# Recognizing a mixed polar and nonpolar surface on Der

The KH-like domain of the GTPase Der from *Acinetobacter baumannii* offers a site where nonpolar helical side chains lie among charges and amides. An antibody Fv must cover the former without stripping the latter of water and leaving them unpaired. All structures and binding changes described here are computed, not measured.

Target: LKVSPAKLTQILNDATDQHQPPTVQGRRIKMRYAHMGGQNPPTIVIHGNKVDKTPADYRRYLENVFRKVYKLEGTPVKIEFKTSE

Starting Fv: VH: EVQLVQSGAEVKKPGASVKVSCKASGYYIVVFGTHWVRQAPGQGLEWIGGIDLLEGEIKYRQKFQGRVTMTADTSTSTVYMELSSLRSEDTAVYYCARPHNSLDFDSEIRYFNVWGQGTLVTVSS VL: DVQVTQSPSSLSASVGDRVTITCRSSQSLLDSNGKNDLSWYLHKPGKAPQLLIYEASKRASGVPDRFSGSGSGTDFTLTISSLQPEDFATYYCMQSLELPWTFGQGTKVEIK

Folding the sequences together gives this model.
């Protein structure tokens, strides 16, 4: 599975527009863009501010979104977060 | 830009079926889902049902159960509503609409923030 | 089914008037997250409906400040503080607490 950062970021933007990440300890989590990080399993790397604080249930929501868009039912999809300064 | 564009007006005889298309652009229909609402002449808005591709759910208002089918083609970003066994009271403008939750992830609130332009379906002898 | 009933069914008003429309639900629309599952829409013939208010009181993007929503539980109000020519339309409330989602019967705001 190879998907451009632009396409992954468009899907990320739709997902966070439908359900915004919760505020954690009064801090706003901002997810800025996404790219592929690996393929066994498919891994999507999401960059943003304070994204390392993303709760587990929200991470699972994002995994489900990417799985459904790319029709990967039954395949684990991993999300990795990288926080920007 | 976010848009829902529906197929054109239809004229049908009682007993026939109609299939209305709703093409989404600017977003992924898997993420938001799609609902249908109609308005008969001189009447208010009536929710028909909706399809949620993320959760794999389709829900119909009971009065349409057995006559309505909602399907989607994610490759063309198009949702369809088919209504069968048409009656004169099915004459209406049919709208597709995008449901949206509130800002919080755990919210169950739903409202329609994007609407198609409407499709007039006329059922006459 | 949850029923919502609007009042009045129609009204006549002039540009600049303050207009108030009420929506009453057969049961509380307050959900388990403490939010009211009620939205308001504007609808003109030949046009798509337009979202005005969600969560009873939050203005949708691009909706002018003259529109406001209030209320909680079973009683809700849409207020147009100074009616403009483009505001002559039919207004609907909708509950989305439980399926089937239901609209009020509508309130037609006409030019006096």
């Amino acid at each position: 599975l190879k998907v451009s950062p632009a396409k992954l970021t468009q899907i990320l933007n739709d997902a966070t527009d439908q359900h915004q990440p919760p505020t954690v300890q009064g801090r706003r989590i901002k997810m800025r863009y996404a790219h592929m990080g690996g393929q066994n399993p498919p891994t999507i790397v999401i960059h943003g501010n304070k994204v390392d604080k993303t709760p587990a249930d929200y991470r699972r929501y994002l995994e489900n979104v990417f799985r459904k868009v790319y029709k990967l039912e039954g395949t684990p999809v991993k999300i990795e977060f990288k926080t920007s300064e | 830009e976010v848009q829902l564009v529906q197929s054109g007006a239809e004229v049908k005889k009682p007993g026939a079926s109609v299939k209305v298309s709703c093409k989404a652009s600017g977003y992924y229909i898997v993420v938001f889902g799609t609902h249908w609402v109609r308005q008969a002449p001189g009447q208010g808005l009536e929710w028909i049902g909706g399809i949620d591709l993320l959760e794999g759910e389709i829900k119909y208002r009971q009065k349409f159960q057995g006559r309505v089918t909602m399907t989607a083609d994610t490759s063309t970003s198009t949702v369809y509503m088919e209504l069968s066994s048409l009656r004169s009271e099915d004459t209406a403008v049919y709208y597709c609409a995008r449901p949206h939750n509130s800002l919080d992830f755990d919210s169950e609130i739903r409202y329609f923030n994007v609407w198609g332009q409407g499709t007039l379906v006329t059922v006459s002898s | 089914d949850v029923q919502v009933t609007q009042s009045p069914s129609s009204l006549s008003a002039s540009v600049g008037d303050r207009v108030t429309i009420t929506c009453r639900s057969s049961q509380s629309l307050l959900d388990s997250n403490g939010k009211n599952d009620l939205s308001w829409y504007l609808h003109k013939p030949g046009k798509a409906p337009q979202l005005l208010i969600y969560e009873a009181s939050k203005r949708a993007s691009g909706v002018p400040d003259r529109f406001s929503g209030s209320g909680s539980g079973t009683d809700f109000t849409l207020t147009i503080s100074s009616l403009q020519p483009e505001d002559f339309a039919t207004y609907y409330c909708m509950q989305s607490l439980e399926l089937p989602w239901t609209f009020g019967q509508g309130t037609k705001v006409e030019i006096k």

The prefixes H: and L: mark the binder's heavy and light chains; unprefixed residues are the target's. Numbering is sequential along each chain.

Initially, CDR-H1 lies across I11, D14, Q18 and V69, CDR-H2 meets the helix bearing Y61 and K68, and CDR-H3 follows D17 through Q20.

## H:Y28N, H:F105P, H:N113D

Looking at Y to N at position H:28, F to P at H:105 and N to D at H:113, the predicted binding verdict is unfavorable. The changes remove aromatic rings that cover I11 and V69 (H:Y28) and H19, D57, Y58 and Y61 (H:F105). The mutant cannot be placed reliably, so lost packing is only a plausible cause.

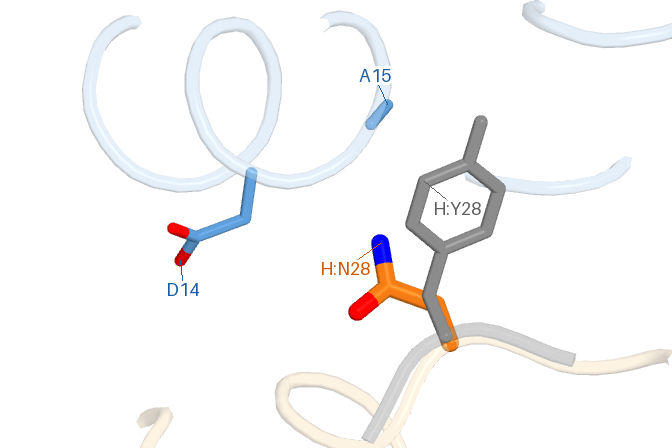
Y to N at H:28 near D14 and A15, with the old binder overlaid on the new pose (old side chain gray, new orange, target blue). Only one of the repeated predictions is pictured each time, with dashes for its possible hydrogen bonds; a bond that most other predictions lack is treated as absent in the text.

## H:P99L, H:N101L, H:F105P

For P to L at position H:99, N to L at H:101 and F to P at H:105, the computed binding outlook is likely negative. Leucine's side chain cannot reproduce the hydrogen bond from H:N101 to H19, and the H:F105 ring is again missing. The new geometry is uncertain.

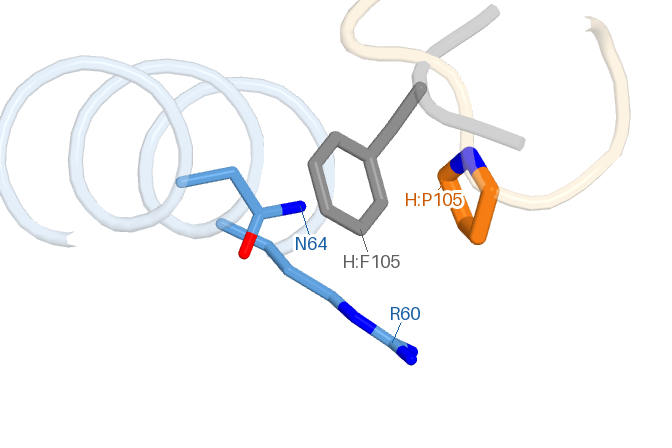
F to P at H:105, overlaid near R60 and N64.

## H:Y28P, H:E55Y, H:F105P

Consider Y to P at position H:28, E to Y at H:55 and F to P at H:105. Predicted call: reduces binding. Prolines replace two packing aromatics and may distort the backbone where H:28 bonds to D14, though no dependable pose confirms this.

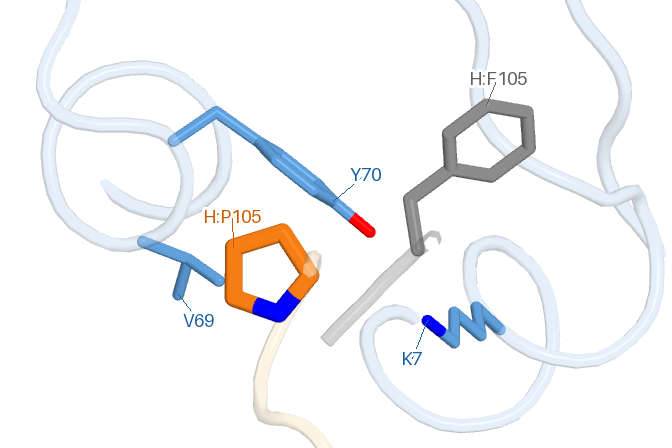
F to P at H:105, overlaid near K7, V69 and Y70.

## H:F32Y, H:L54R, H:P99N

Looking at F to Y at position H:32, L to R at H:54 and P to N at H:99, the predicted verdict is unfavorable. H:F32 rests against D14, D17 and Q18, and H:L54 against Y61, N64, V65 and K68. Arginine might be repelled by K68, but the mutant's placement is unresolved.

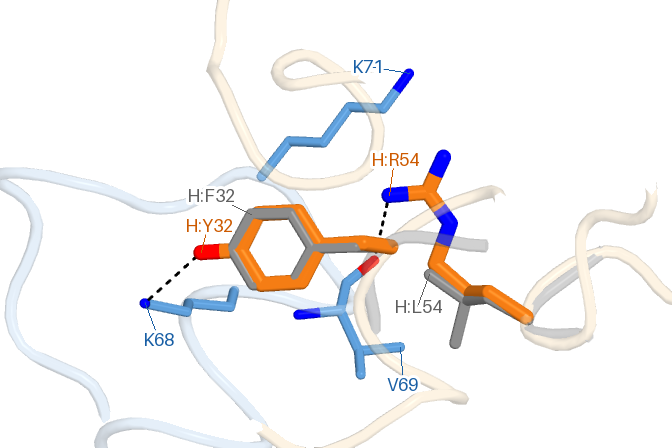
L to R at H:54 and F to Y at H:32, overlaid near K68, V69 and K71.

## H:V31M, H:H100F, H:L103N

For V to M at position H:31, H to F at H:100 and L to N at H:103, the computed outlook is likely neutral. The longer H:M31 reaches I11, A15 and V65, and H:N103 hydrogen-bonds to Q20. However, H:F100 loses the bond to D17's backbone, and H:V30 leaves K68 and V69. Gains and losses apparently cancel; the start remains the running best.

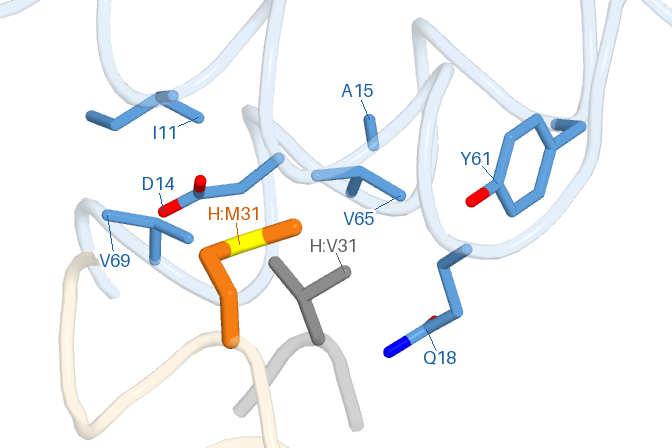
V to M at H:31 among I11, A15, Q18 and V65.

## H:Y27R, H:H100Y, H:L103N

Consider Y to R at position H:27, H to Y at H:100 and L to N at H:103. Predicted call: reduces binding. The changes endanger the H:H100 bond to D17 and H:L103 packing against Q20, but no trustworthy structure shows what replaces them.

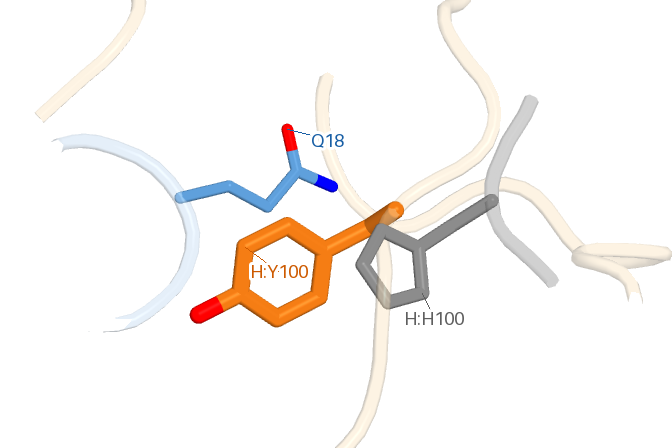
H to Y at H:100, overlaid near Q18.

## H:V30E, H:L53Q, H:N101F

Looking at V to E at position H:30, L to Q at H:53 and N to F at H:101, the predicted verdict is unfavorable. A charge replaces the valine against K68 and V69, and H19 loses its amide partner. Either could be costly, although the pose is too doubtful to tell.

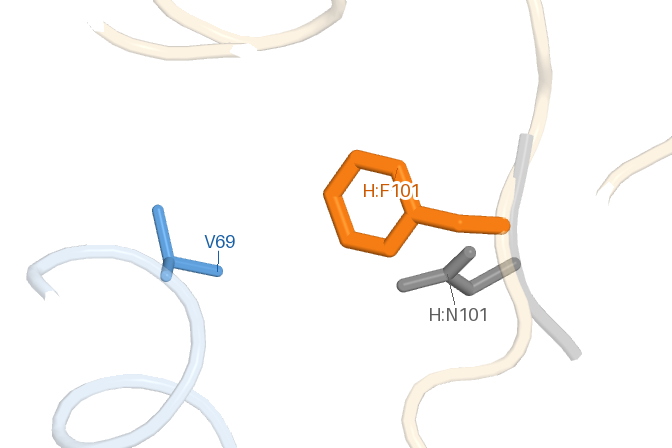
N to F at H:101, overlaid near V69.

## H:H100K, H:N101L

For H to K at position H:100 and N to L at H:101, the computed outlook is likely negative. The original residues hydrogen-bond to D17's backbone and H19, respectively. Without a reliable mutant pose, the contacts leave the decline unexplained.

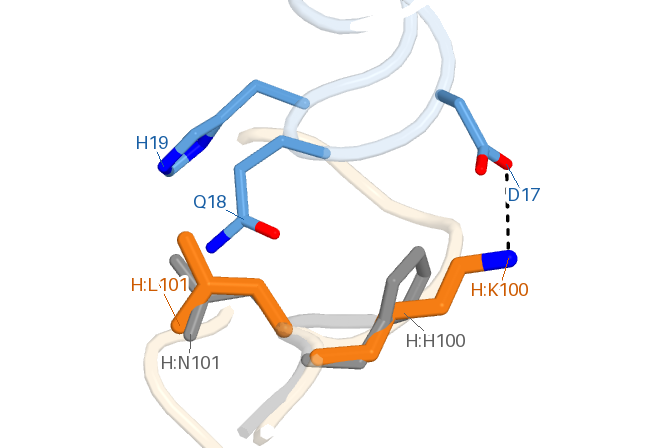
H to K at H:100 and N to L at H:101 beside D17, Q18 and H19.

## H:Y28H, H:G56D, H:F105P

Consider Y to H at position H:28, G to D at H:56 and F to P at H:105. Predicted call: greatly enhances binding, giving a new running best. H:H28 preserves the packing against I11 and V69 and the backbone bond to D14. H:D56 forms a salt bridge with K68, where glycine had no lasting contact. That pairing may outweigh the loss of H:F105 packing and of the H:N101 contacts with H19, but no change is tested alone.

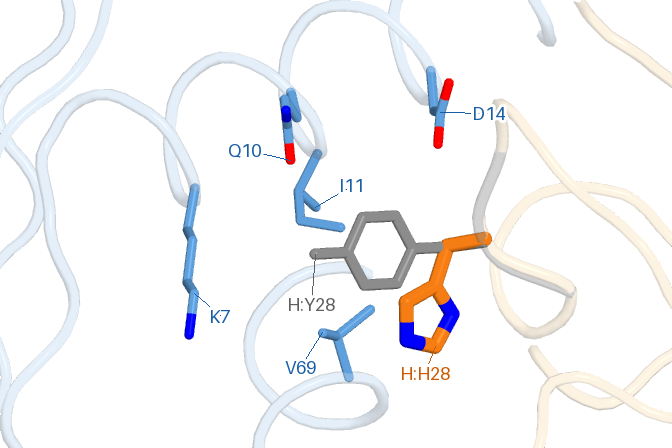
Y to H at H:28 beside I11, D14 and V69.

## H:E55Y, H:I109V, L:S96T

Looking at E to Y at position H:55, I to V at H:109 and S to T at L:96, the predicted verdict is slightly favorable. H:55 exchanges a glancing contact with N64 for one with Y61, and the other two positions make no persistent contact. The contacts offer little explanation, but all three changes carry forward.

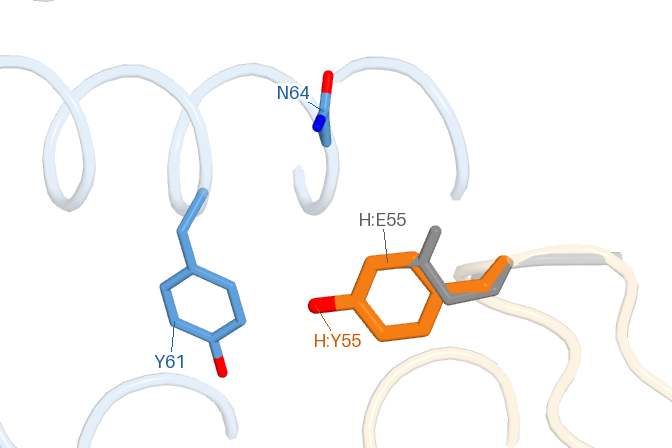
E to Y at H:55 near Y61 and N64.

## H:Y27H, H:L103R, H:R110T

For Y to H at position H:27, L to R at H:103 and R to T at H:110, the computed outlook is likely negative. Where leucine only grazed D17, H:R103 forms a salt bridge, but H:H100 loses its hydrogen bonds to D17 and H:V31 its packing against Q18. Arginine may simply displace an existing partner.

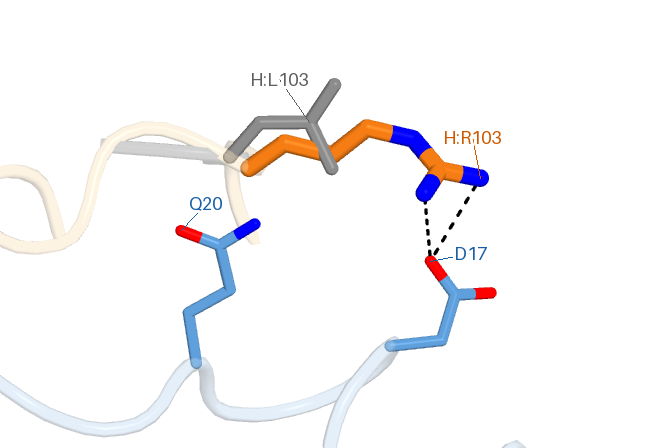
L to R at H:103 beside D17 and Q20.

## H:H28V, H:P99Q, H:H100N

Consider H to V at position H:28, P to Q at H:99 and H to N at H:100. Predicted call: sharply reduces binding. The smaller H:V28 retains I11 but no longer reaches V69, while H:N100 and H:F32 both let go of D17. Loosening two anchors together probably accounts for the large drop.

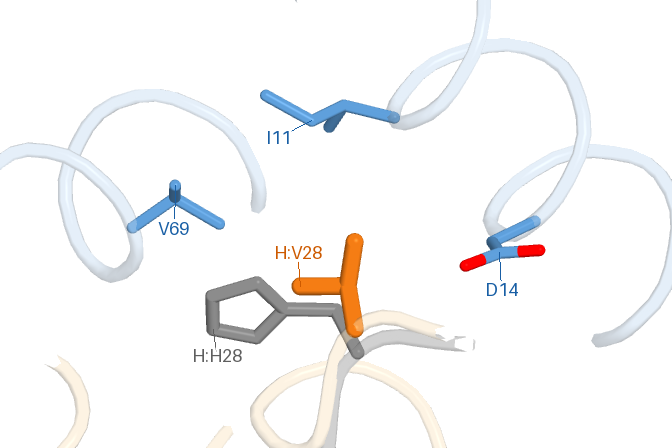
H to V at H:28 near I11, D14 and V69.

## H:H100K, H:N101L, H:L103P

Looking at H to K at position H:100, N to L at H:101 and L to P at H:103, the predicted verdict is favorable, and this mutant becomes the running best. H:K100 keeps the bond to D17's backbone and adds a salt bridge to its carboxylate. H:L101 packs against Q18 and H19, bonding to Q18 through its own backbone. The same pair fares poorly in the starting Fv, so its value seems to depend on the intervening changes or on H:P103, which hardly meets Q20 but may shape the loop.

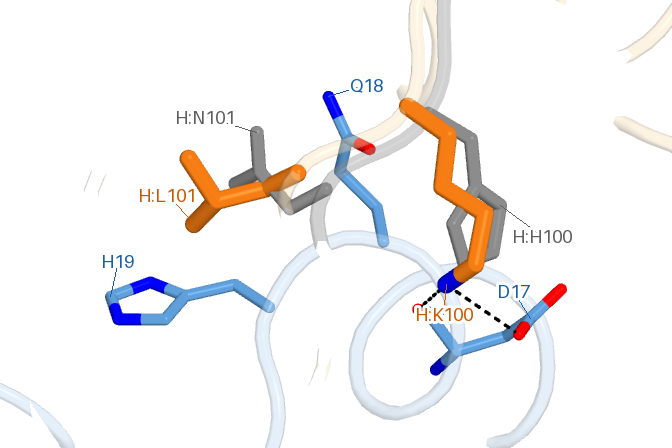
H to K at H:100 and N to L at H:101 with D17, Q18 and H19.

## H:V31I, H:Y55F, H:P105D

For V to I at position H:31, Y to F at H:55 and P to D at H:105, the computed outlook is likely negative. H:I31 adds nonpolar packing, and H:D105 bonds to T23 and pairs with R28, while H:L101 loses its backbone bond to Q18. The contacts do not clearly explain the decline; desolvating aspartate or freeing the loop might contribute.

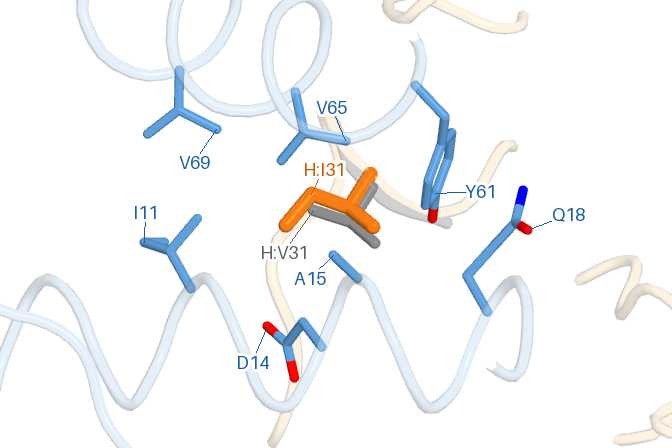
V to I at H:31 among I11, Q18, V65 and V69.

## H:G26Y, H:L54Y, H:P99T

Consider G to Y at position H:26, L to Y at H:54 and P to T at H:99. Predicted call: binding is about unchanged, and the running best stands. H:Y54 retains Y61, N64 and V65 but gives up K68; the other two positions remain marginal. This patch appears to tolerate a ring.

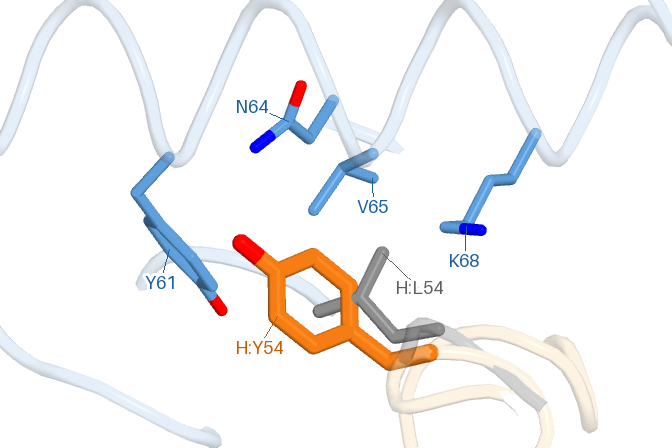
L to Y at H:54 beside Y61, N64, V65 and K68.

## H:V31I, H:P99L

Looking at V to I at position H:31 and P to L at H:99, the predicted verdict is favorable, and both are kept. Isoleucine's extra carbon extends the packing from D14 and Q18 to A15 and V65. H:L99 makes a backbone hydrogen bond to Q18, which proline only brushed, perhaps because the main chain is now freer. Each change also occurs in a poorer mutant, so neither earns sole credit.

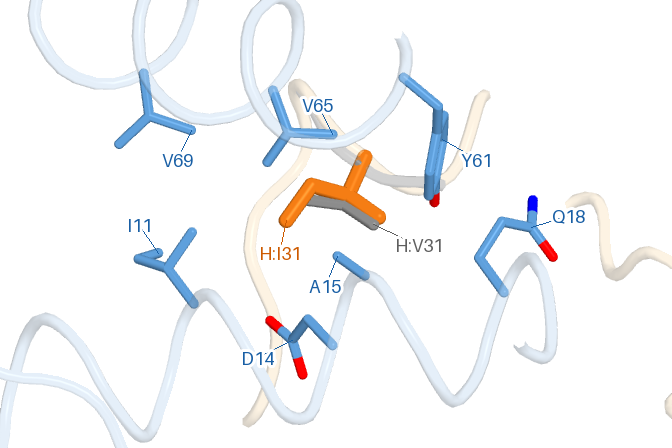
V to I at H:31 among D14, A15, Q18 and V65.

## The resulting Fv and what the site favors

This last mutant is the overall best, with a confidently modelled interface and far better predicted binding than the start.

Final Fv: VH: EVQLVQSGAEVKKPGASVKVSCKASGYHIVIFGTHWVRQAPGQGLEWIGGIDLLYDEIKYRQKFQGRVTMTADTSTSTVYMELSSLRSEDTAVYYCARLKLSPDPDSEVRYFNVWGQGTLVTVSS VL: DVQVTQSPSSLSASVGDRVTITCRSSQSLLDSNGKNDLSWYLHKPGKAPQLLIYEASKRASGVPDRFSGSGSGTDFTLTISSLQPEDFATYYCMQTLELPWTFGQGTKVEIK

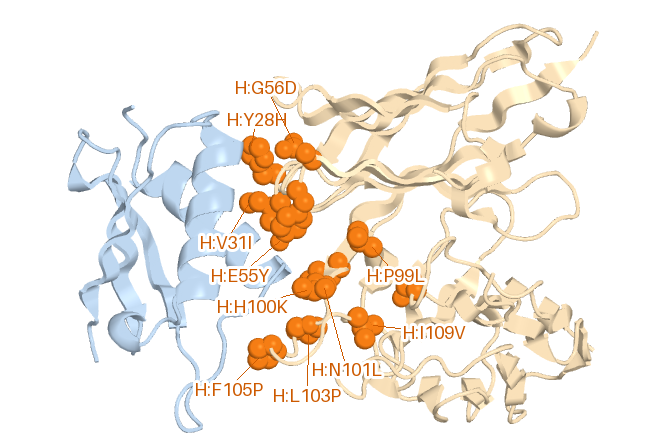
The final complex, target pale blue and binder pale orange, with side chains that differ from the start as orange spheres.

The predictions favor a heavy-chain interface that combines close packing with complementary charges. It uses a ring at H:28 spanning I11 and V69, aliphatic side chains at H:30 and H:31, phenylalanine at H:32, and a sizeable hydrophobic residue at H:54. An acid at H:56 pairs with K68, and lysine at H:100 pairs with D17. Leucines at H:99 and H:101 hold Q18 through backbone bonds, in a loop carrying prolines at H:103 and H:105.

The predictions disfavor combinations that remove the aromatic ring at H:28, put charge at H:30 or H:54, or separate H:100 from D17 without compensation. Because the changes come in groups, these preferences depend on context, and a new salt bridge must be weighed against the bonds lost alongside it.